Designing a minibinder against a Roseospira phage protein

The target is a phage protein from Roseospira, or possibly one domain of it.

Target sequence: MGWDDVADALAVTCRDHFGRPVTVQTLDPETGAIGAPYEIVAIFDRPAHPVDAGNSVAVSDSRPCLWLRLADCLVEPESGDRITIDGVPWTVAEKVEDGAGNARLYLHEG

The starting binder, a helical protein of 67 residues: SLIEAFKLVLEFRLGKPIPEKVEKKLEKGESKHYNEFYRRLKKGKFKFSKESLKEFAERTYEELLNQ

Backbone model:
Amino acid sequence: MGWDDVADALAVTCRDHFGRPVTVQTLDPETGAIGAPYEIVAIFDRPAHPVDAGNSVAVSDSRPCLWLRLADCLVEPESGDRITIDGVPWTVAEKVEDGAGNARLYLHEG
Amino acid sequence: SLIEAFKLVLEFRLGKPIPEKVEKKLEKGESKHYNEFYRRLKKGKFKFSKESLKEFAERTYEELLNQ
Repeated sequence: MGWDDVADALAVTCRDHFGRPVTVQTLDPETGAIGAPYEIVAIFDRPAHPVDAGNSVAVSDSRPCLWLRLADCLVEPESGDRITIDGVPWTVAEKVEDGAGNARLYLHEG
Repeated sequence: SLIEAFKLVLEFRLGKPIPEKVEKKLEKGESKHYNEFYRRLKKGKFKFSKESLKEFAERTYEELLNQ
């Protein structure tokens, strides 16, 4: 058992422990068409911050984000792809990979 | 389980089985570093790079040894 196996076992365990079902639809970059939906399990964090509390609240990372294993995806998500979580549509704004096969997707609503 | 998966990370970093004293303390929730790690994982805010996991394992091990 190598280091990569141990790290992956931990990542799979985190996914299963903290994750929830989400639906992914890739955007066809040539046509703009939205692809067929498929479901994965991912960790969704939607920070609650008071929008009315001065509109200038400095939260170091207040953006909604979705953590996932890239191996769970049929196609690696990219900016513009659609994510649906509990019936609410989101669009991938940015992807940050961790170099170990996982990624954090920053989302905007809509 | 998450704690069993983390024990494997500790053992791999150490190159040996975790001392029973450290293992029991970890299982009882006596590591501040593990508890902080847990909170970050719950939000998907942890990088699973080799360097990050090694640093976390070392800090947790040292913490539990010195209690």

The site on the target is a largely hydrophobic helical face running through W3, V6, A7, L10, A11, T13, C14 and F18. Beside it lie strands bearing D45, C65, W67 and R104, and a loop bearing D98. The binder meets it with helices 1, 3 and 4 and the loop between the latter two.

All structures and binding effects here are computed, not measured. Each variant is made from and compared with the working design, the best so far.

1. L2S, in binder helix 1, is predicted to be severely damaging. Leucine rests against target T13 and F18, which the small, polar serine only grazes. Lost hydrophobic cover may be the cause, at least with the starting residues around it. The starting binder remains the working design.

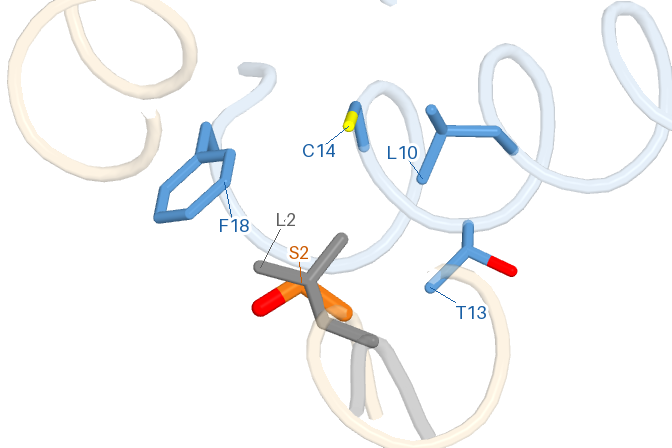
L2S with the old side chain in gray, the new one in orange, and target L10, T13, C14 and F18 in blue. These views use one predicted model apiece and draw its polar contacts as dashes; the discussion ignores those that don't recur across predictions.

2. Combining F37P in helix 3 with F48Y in the following loop gives a large predicted loss. Originally, F37 touches target L10, while F48 nestles among target L10, A11, C14 and W67. The variant cannot be placed reliably on the target. Proline may disrupt the helix, or tyrosine's hydroxyl may suit the greasy pocket poorly.

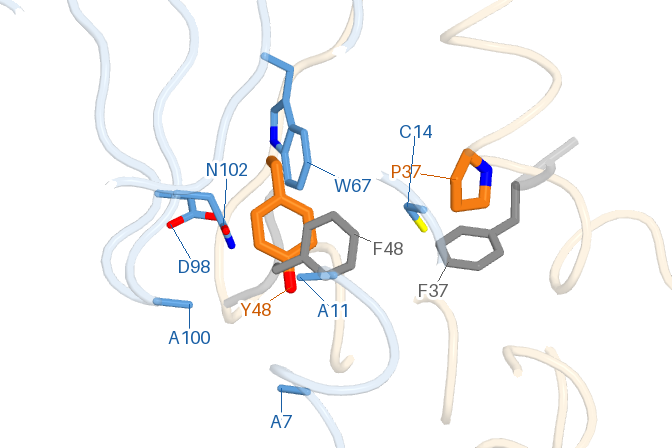
F48Y and F37P laid onto the earlier pose, with target A11, C14, W67 and D98.

3. F6Y, K43F and F48W together are predicted to be highly damaging. Before the changes, F6 brushes target L10, K43 lies against target D45, and F48 fills its pocket. No convincing complex emerges afterward. Crowding by tryptophan and removal of a positive charge beside an aspartate are both plausible causes.

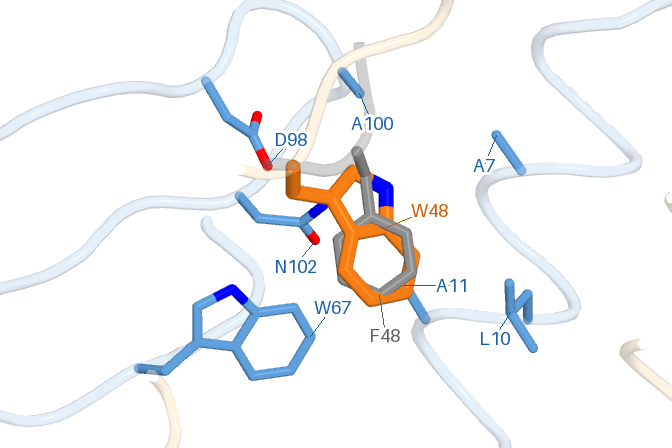
F48W among target A7, L10, A11, W67 and D98.

4. With F12M, Y38K and F48W, the result is a predicted loss. Methionine keeps the contacts of F12 and adds target M1, but lysine nearly lets go of target F18. Tryptophan occupies the pocket without the backbone hydrogen bond that F48 made to target D98, suggesting that the loop shifts to accommodate it.

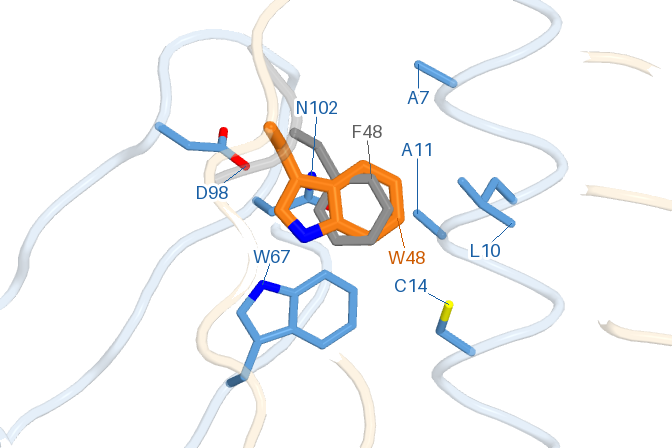
F48W with target L10, A11, C14, W67 and D98.

5. F12N, K42R and F48M are predicted to be tolerated, with no clear change, and are not carried forward. Asparagine still meets target W3 and V6 and hydrogen-bonds to the target's M1 backbone, while arginine stays on target F18. Methionine preserves both the pocket contacts and the backbone bond to target D98, so a flexible hydrophobic residue appears able to replace F48.

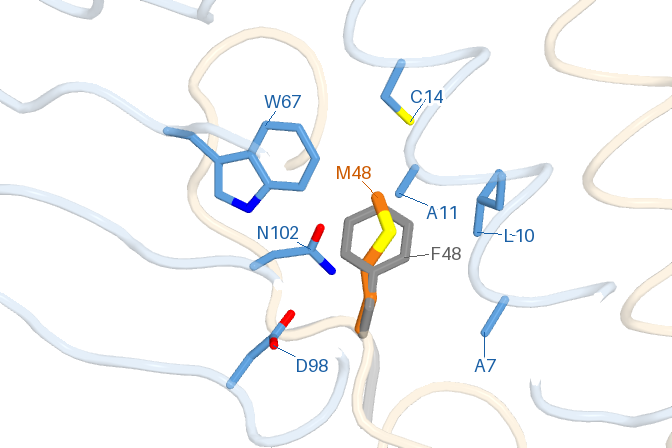
F48M surrounded by target L10, A11, C14, W67 and D98.

6. The helix 1 pair F6V and L8W is predicted to be neutral. Valine gives up a faint contact with target L10. Where leucine only skimmed target V6, tryptophan spreads across target M1, D5, V6 and A9. The broader contact brings no net benefit, and the working design stands.

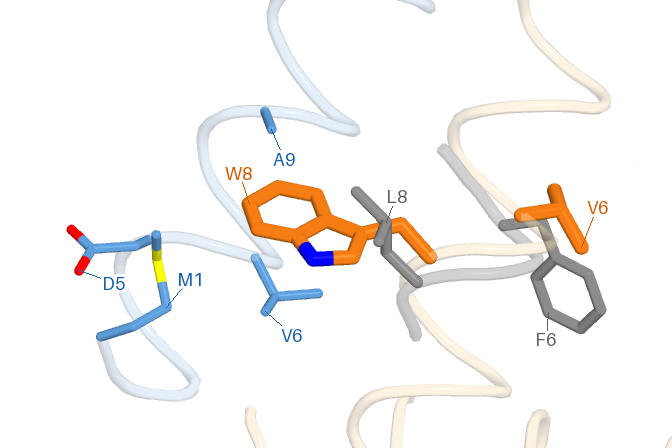
L8W and F6V with target M1, D5, V6 and A9.

7. G44E, in the loop after helix 3, produces a large predicted loss. Glycine lightly touches target I43, W67 and R104, and with glutamate the binder finds no dependable position. There may be no room for a side chain, or the turn may need backbone angles that favor glycine.

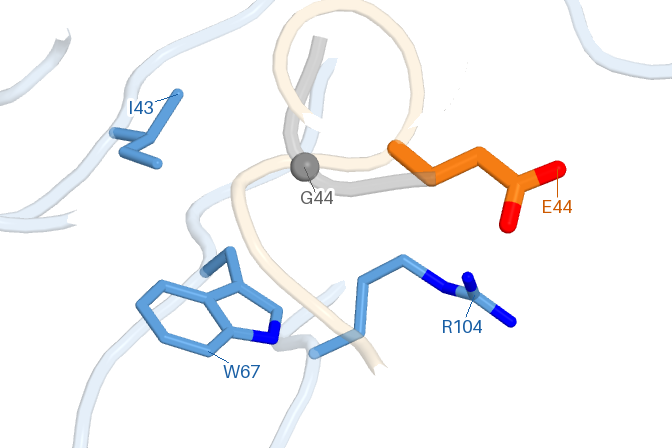
G44E laid onto the earlier pose, beside target I43, W67 and R104.

8. In helix 4, L53Y is predicted to be severely damaging. Leucine fits against target W3 and A7, whereas the tyrosine variant has no well-defined binding mode. A longer, rigid ring is probably too bulky for this spot.

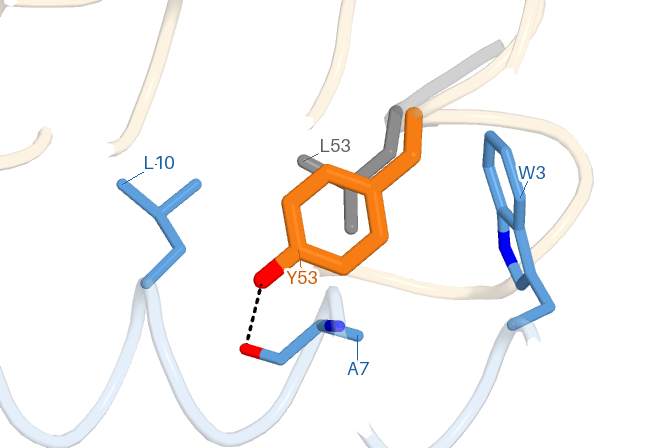
L53Y next to target W3, A7 and L10.

9. N35D, G44L and K47A bring a large predicted loss. N35 has no lasting target contact and K47 leans on target D98, but the new contacts are unknown because the variant's placement is uncertain. Given variant 7, replacing the glycine is the likeliest cause.

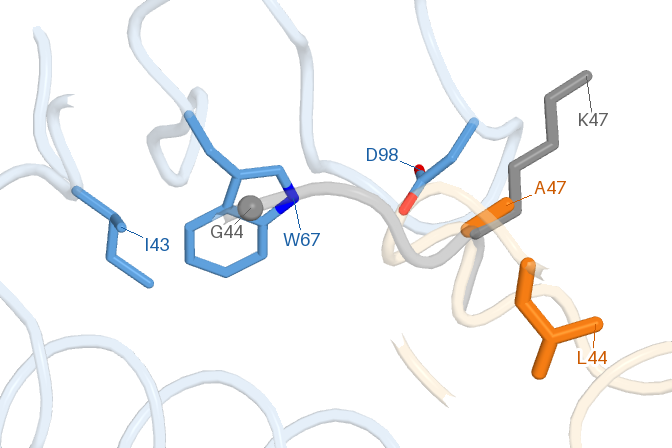
G44L and K47A laid onto the earlier pose, with target I43, W67 and D98.

10. L2S, Y38M and L41M are predicted to be advantageous, and all three enter the working design. In helix 3, M38 keeps tyrosine's contact with target F18, while M41 retains target C14 and F18 and extends to W67. Target C14 also trades its contact with binder F48 for one with F37. Serine still makes only glancing contact and was damaging alone, so one or both methionines probably compensate, perhaps by molding to the surface.

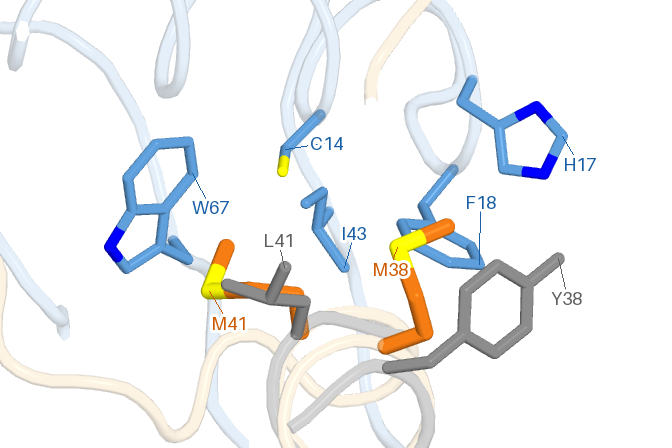
L41M and Y38M with target C14, H17, F18, I43 and W67.

11. Pairing K43R with L53F leads to a large predicted loss. The old residues touch target D45 and target W3 and A7, respectively, and no reliable complex forms with the new ones. Since arginine preserves the charge, suspicion falls on another aromatic ring at position 53.

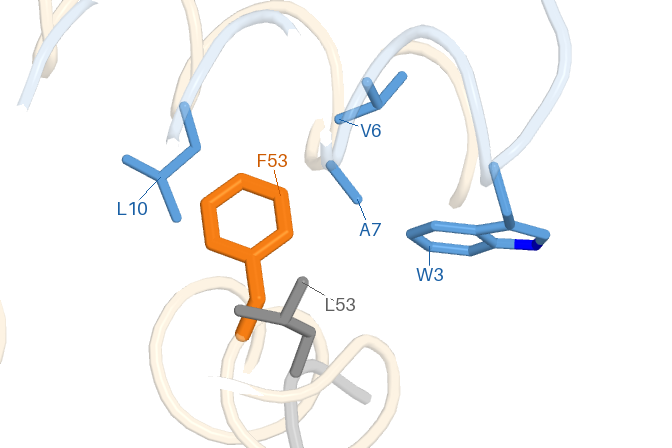
L53F beside target W3, V6, A7 and L10.

12. R13M and K47P yield a predicted gain, and both are carried forward. Neither residue at binder position 13 touches the target steadily, and proline gives up lysine's contact with target D98, so the contacts do not explain the result. Proline might stiffen the loop beside F48.

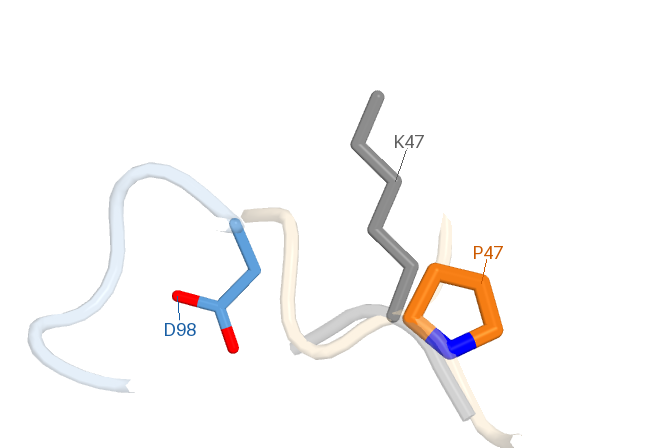
K47P near target D98.

13. L8V, M41Y and F48Q are predicted to be highly damaging. L8 hardly reaches the target, but M41 and F48 both meet target W67 and neighboring hydrophobic residues. The variant has no trustworthy placement. A bulky tyrosine or a polar glutamine could upset this central cluster.

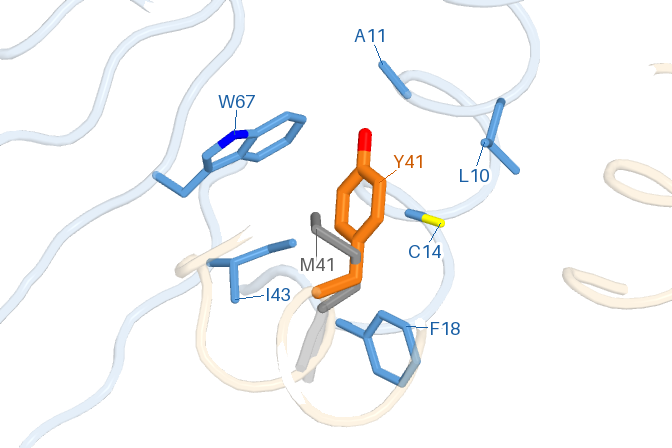
M41Y among target L10, C14, F18, I43 and W67.

14. Substituting V9I and F12R in helix 1 causes a large predicted loss. Isoleucine adds target L10 to valine's contacts with W3 and V6, but arginine loses target G2 and V6, keeping only W3. Binder A5 and F6 also part from target T13 and L10, respectively, as though the helix were nudged aside.

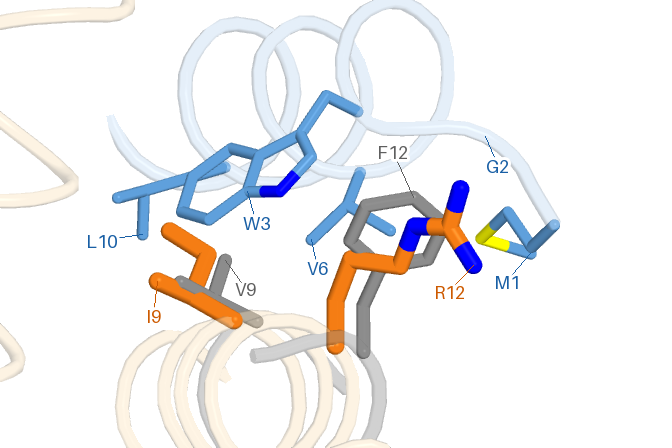
F12R and V9I with target M1, G2, W3, V6 and L10.

15. The set M41F, S49D and K50V is predicted to be severely damaging. With no credible bound arrangement, the old contacts offer the only clues. Phenylalanine may crowd the space by target C14, F18 and W67, aspartate puts a like charge near target D98, and valine may not reach target W3 as lysine did.

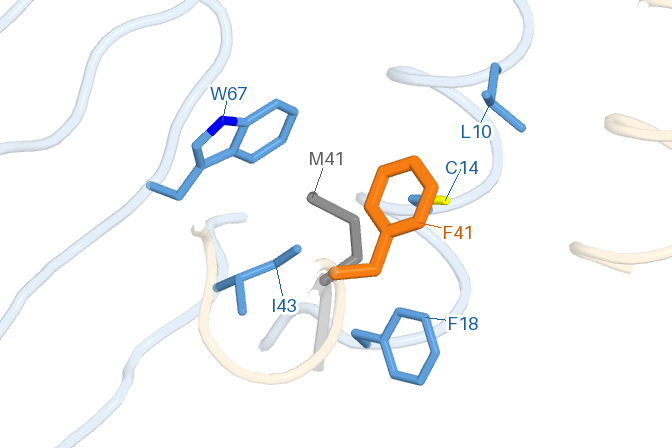
M41F with target L10, C14, F18, I43 and W67.

16. F12A is predicted to be advantageous and joins the working design. Alanine loses target G2 but still meets W3 and V6. Binder L8 now settles on target V6, and V9 reaches target L10, so removing the ring may let helix 1 sit closer. Binder F48 regains its backbone hydrogen bond to target D98, while G44 loses one to target R104.

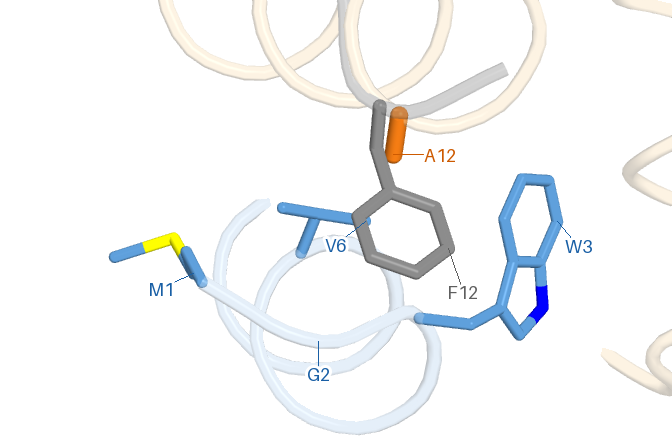
F12A beside target M1, G2, W3 and V6.

17. A5I, in helix 1, gives a large predicted loss. Alanine tucks against target L10 and T13, whereas isoleucine meets A9 and L10. Binder F6 and V9 lose target L10, and A12 loses target V6. The branched side chain seems to wedge the helix away.

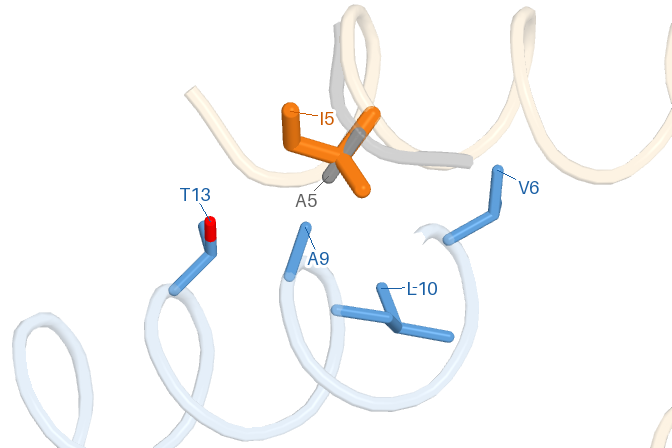
A5I facing target V6, A9, L10 and T13.

18. Together, M13I, K43N and K45Y are predicted to be highly damaging. M13 only brushes target W3, while K43 lies on target D45 and K45 on target C65 and R104. The variant cannot be positioned with confidence. Losing the lysines may matter most, though neither substitution is tested alone.

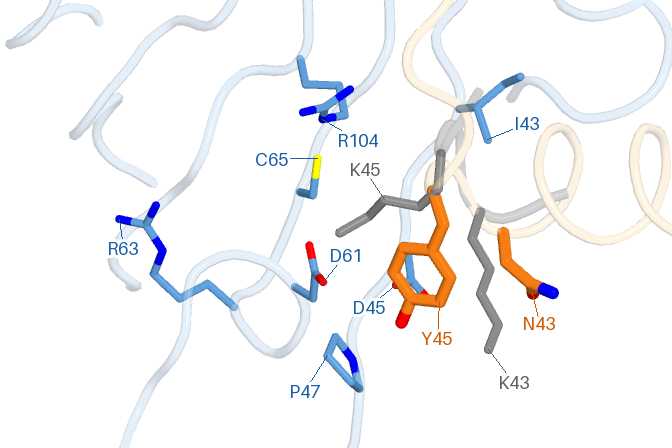
K45Y and K43N laid onto the earlier pose, with target D45, C65 and R104.

19. K50Y, in helix 4, results in a large predicted loss and is not kept. Lysine lies along target W3. Tyrosine instead meets target A7, L10, A11 and W67, hydrogen-bonding to N102 and the backbones of A7 and A11. Meanwhile, binder A5, F6 and F37 lose contacts, suggesting that tyrosine intrudes on the pocket used by F48 and displaces the binder.

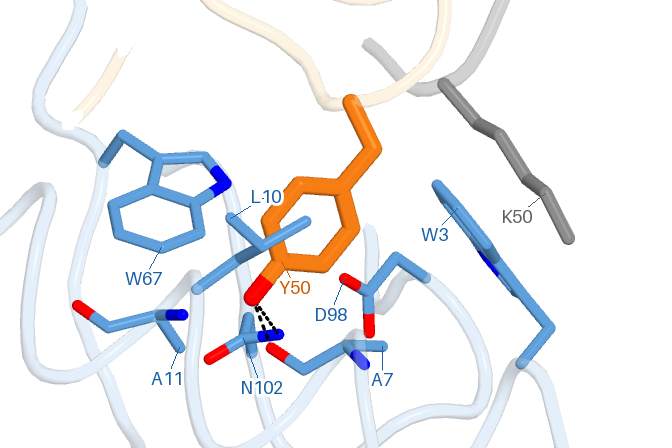
K50Y with the old binder laid onto the new pose, near target W3, A7, A11, W67 and N102.

The best design is variant 16, which carries L2S, F12A, R13M, Y38M, L41M and K47P. It shows a large predicted gain over the start and has a confidently modelled interface.

Final sequence: SSIEAFKLVLEAMLGKPIPEKVEKKLEKGESKHYNEFMRRMKKGKFPFSKESLKEFAERTYEELLNQ

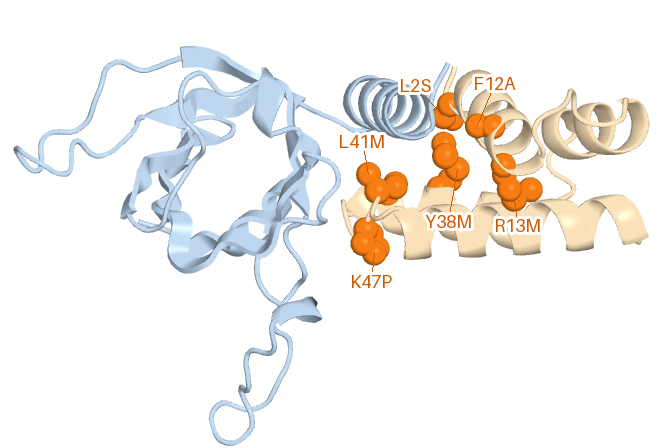
The final complex, with the target in pale blue, the binder in pale orange and side chains that differ from the start as orange spheres.

The predictions favor a close hydrophobic fit over added bulk. On binder helix 1, that means alanine at positions 5 and 12, with V9 between them, along target W3, V6, L10 and T13. On helix 3, they favor F37 with flexible methionines at 38 and 41, together covering target L10, C14, F18 and W67.

In the binder's loop, they favor glycine at 44 and phenylalanine, or perhaps methionine, at 48, with proline acceptable at 47. Leucine suits position 53, against target W3 and A7. The best design also keeps lysines at 42, 43 and 45 by target F18, D45 and C65, and at 50 and 54 along target W3.

The clearest things to avoid in the binder are a bulky branch at 5, a side chain at 44, and aromatic rings at 50 or 53. Serine at 2 is costly without the helix 3 methionines. Rings at 41 and larger or polar residues at 48 also look unfavorable, though that evidence comes only from combined substitutions.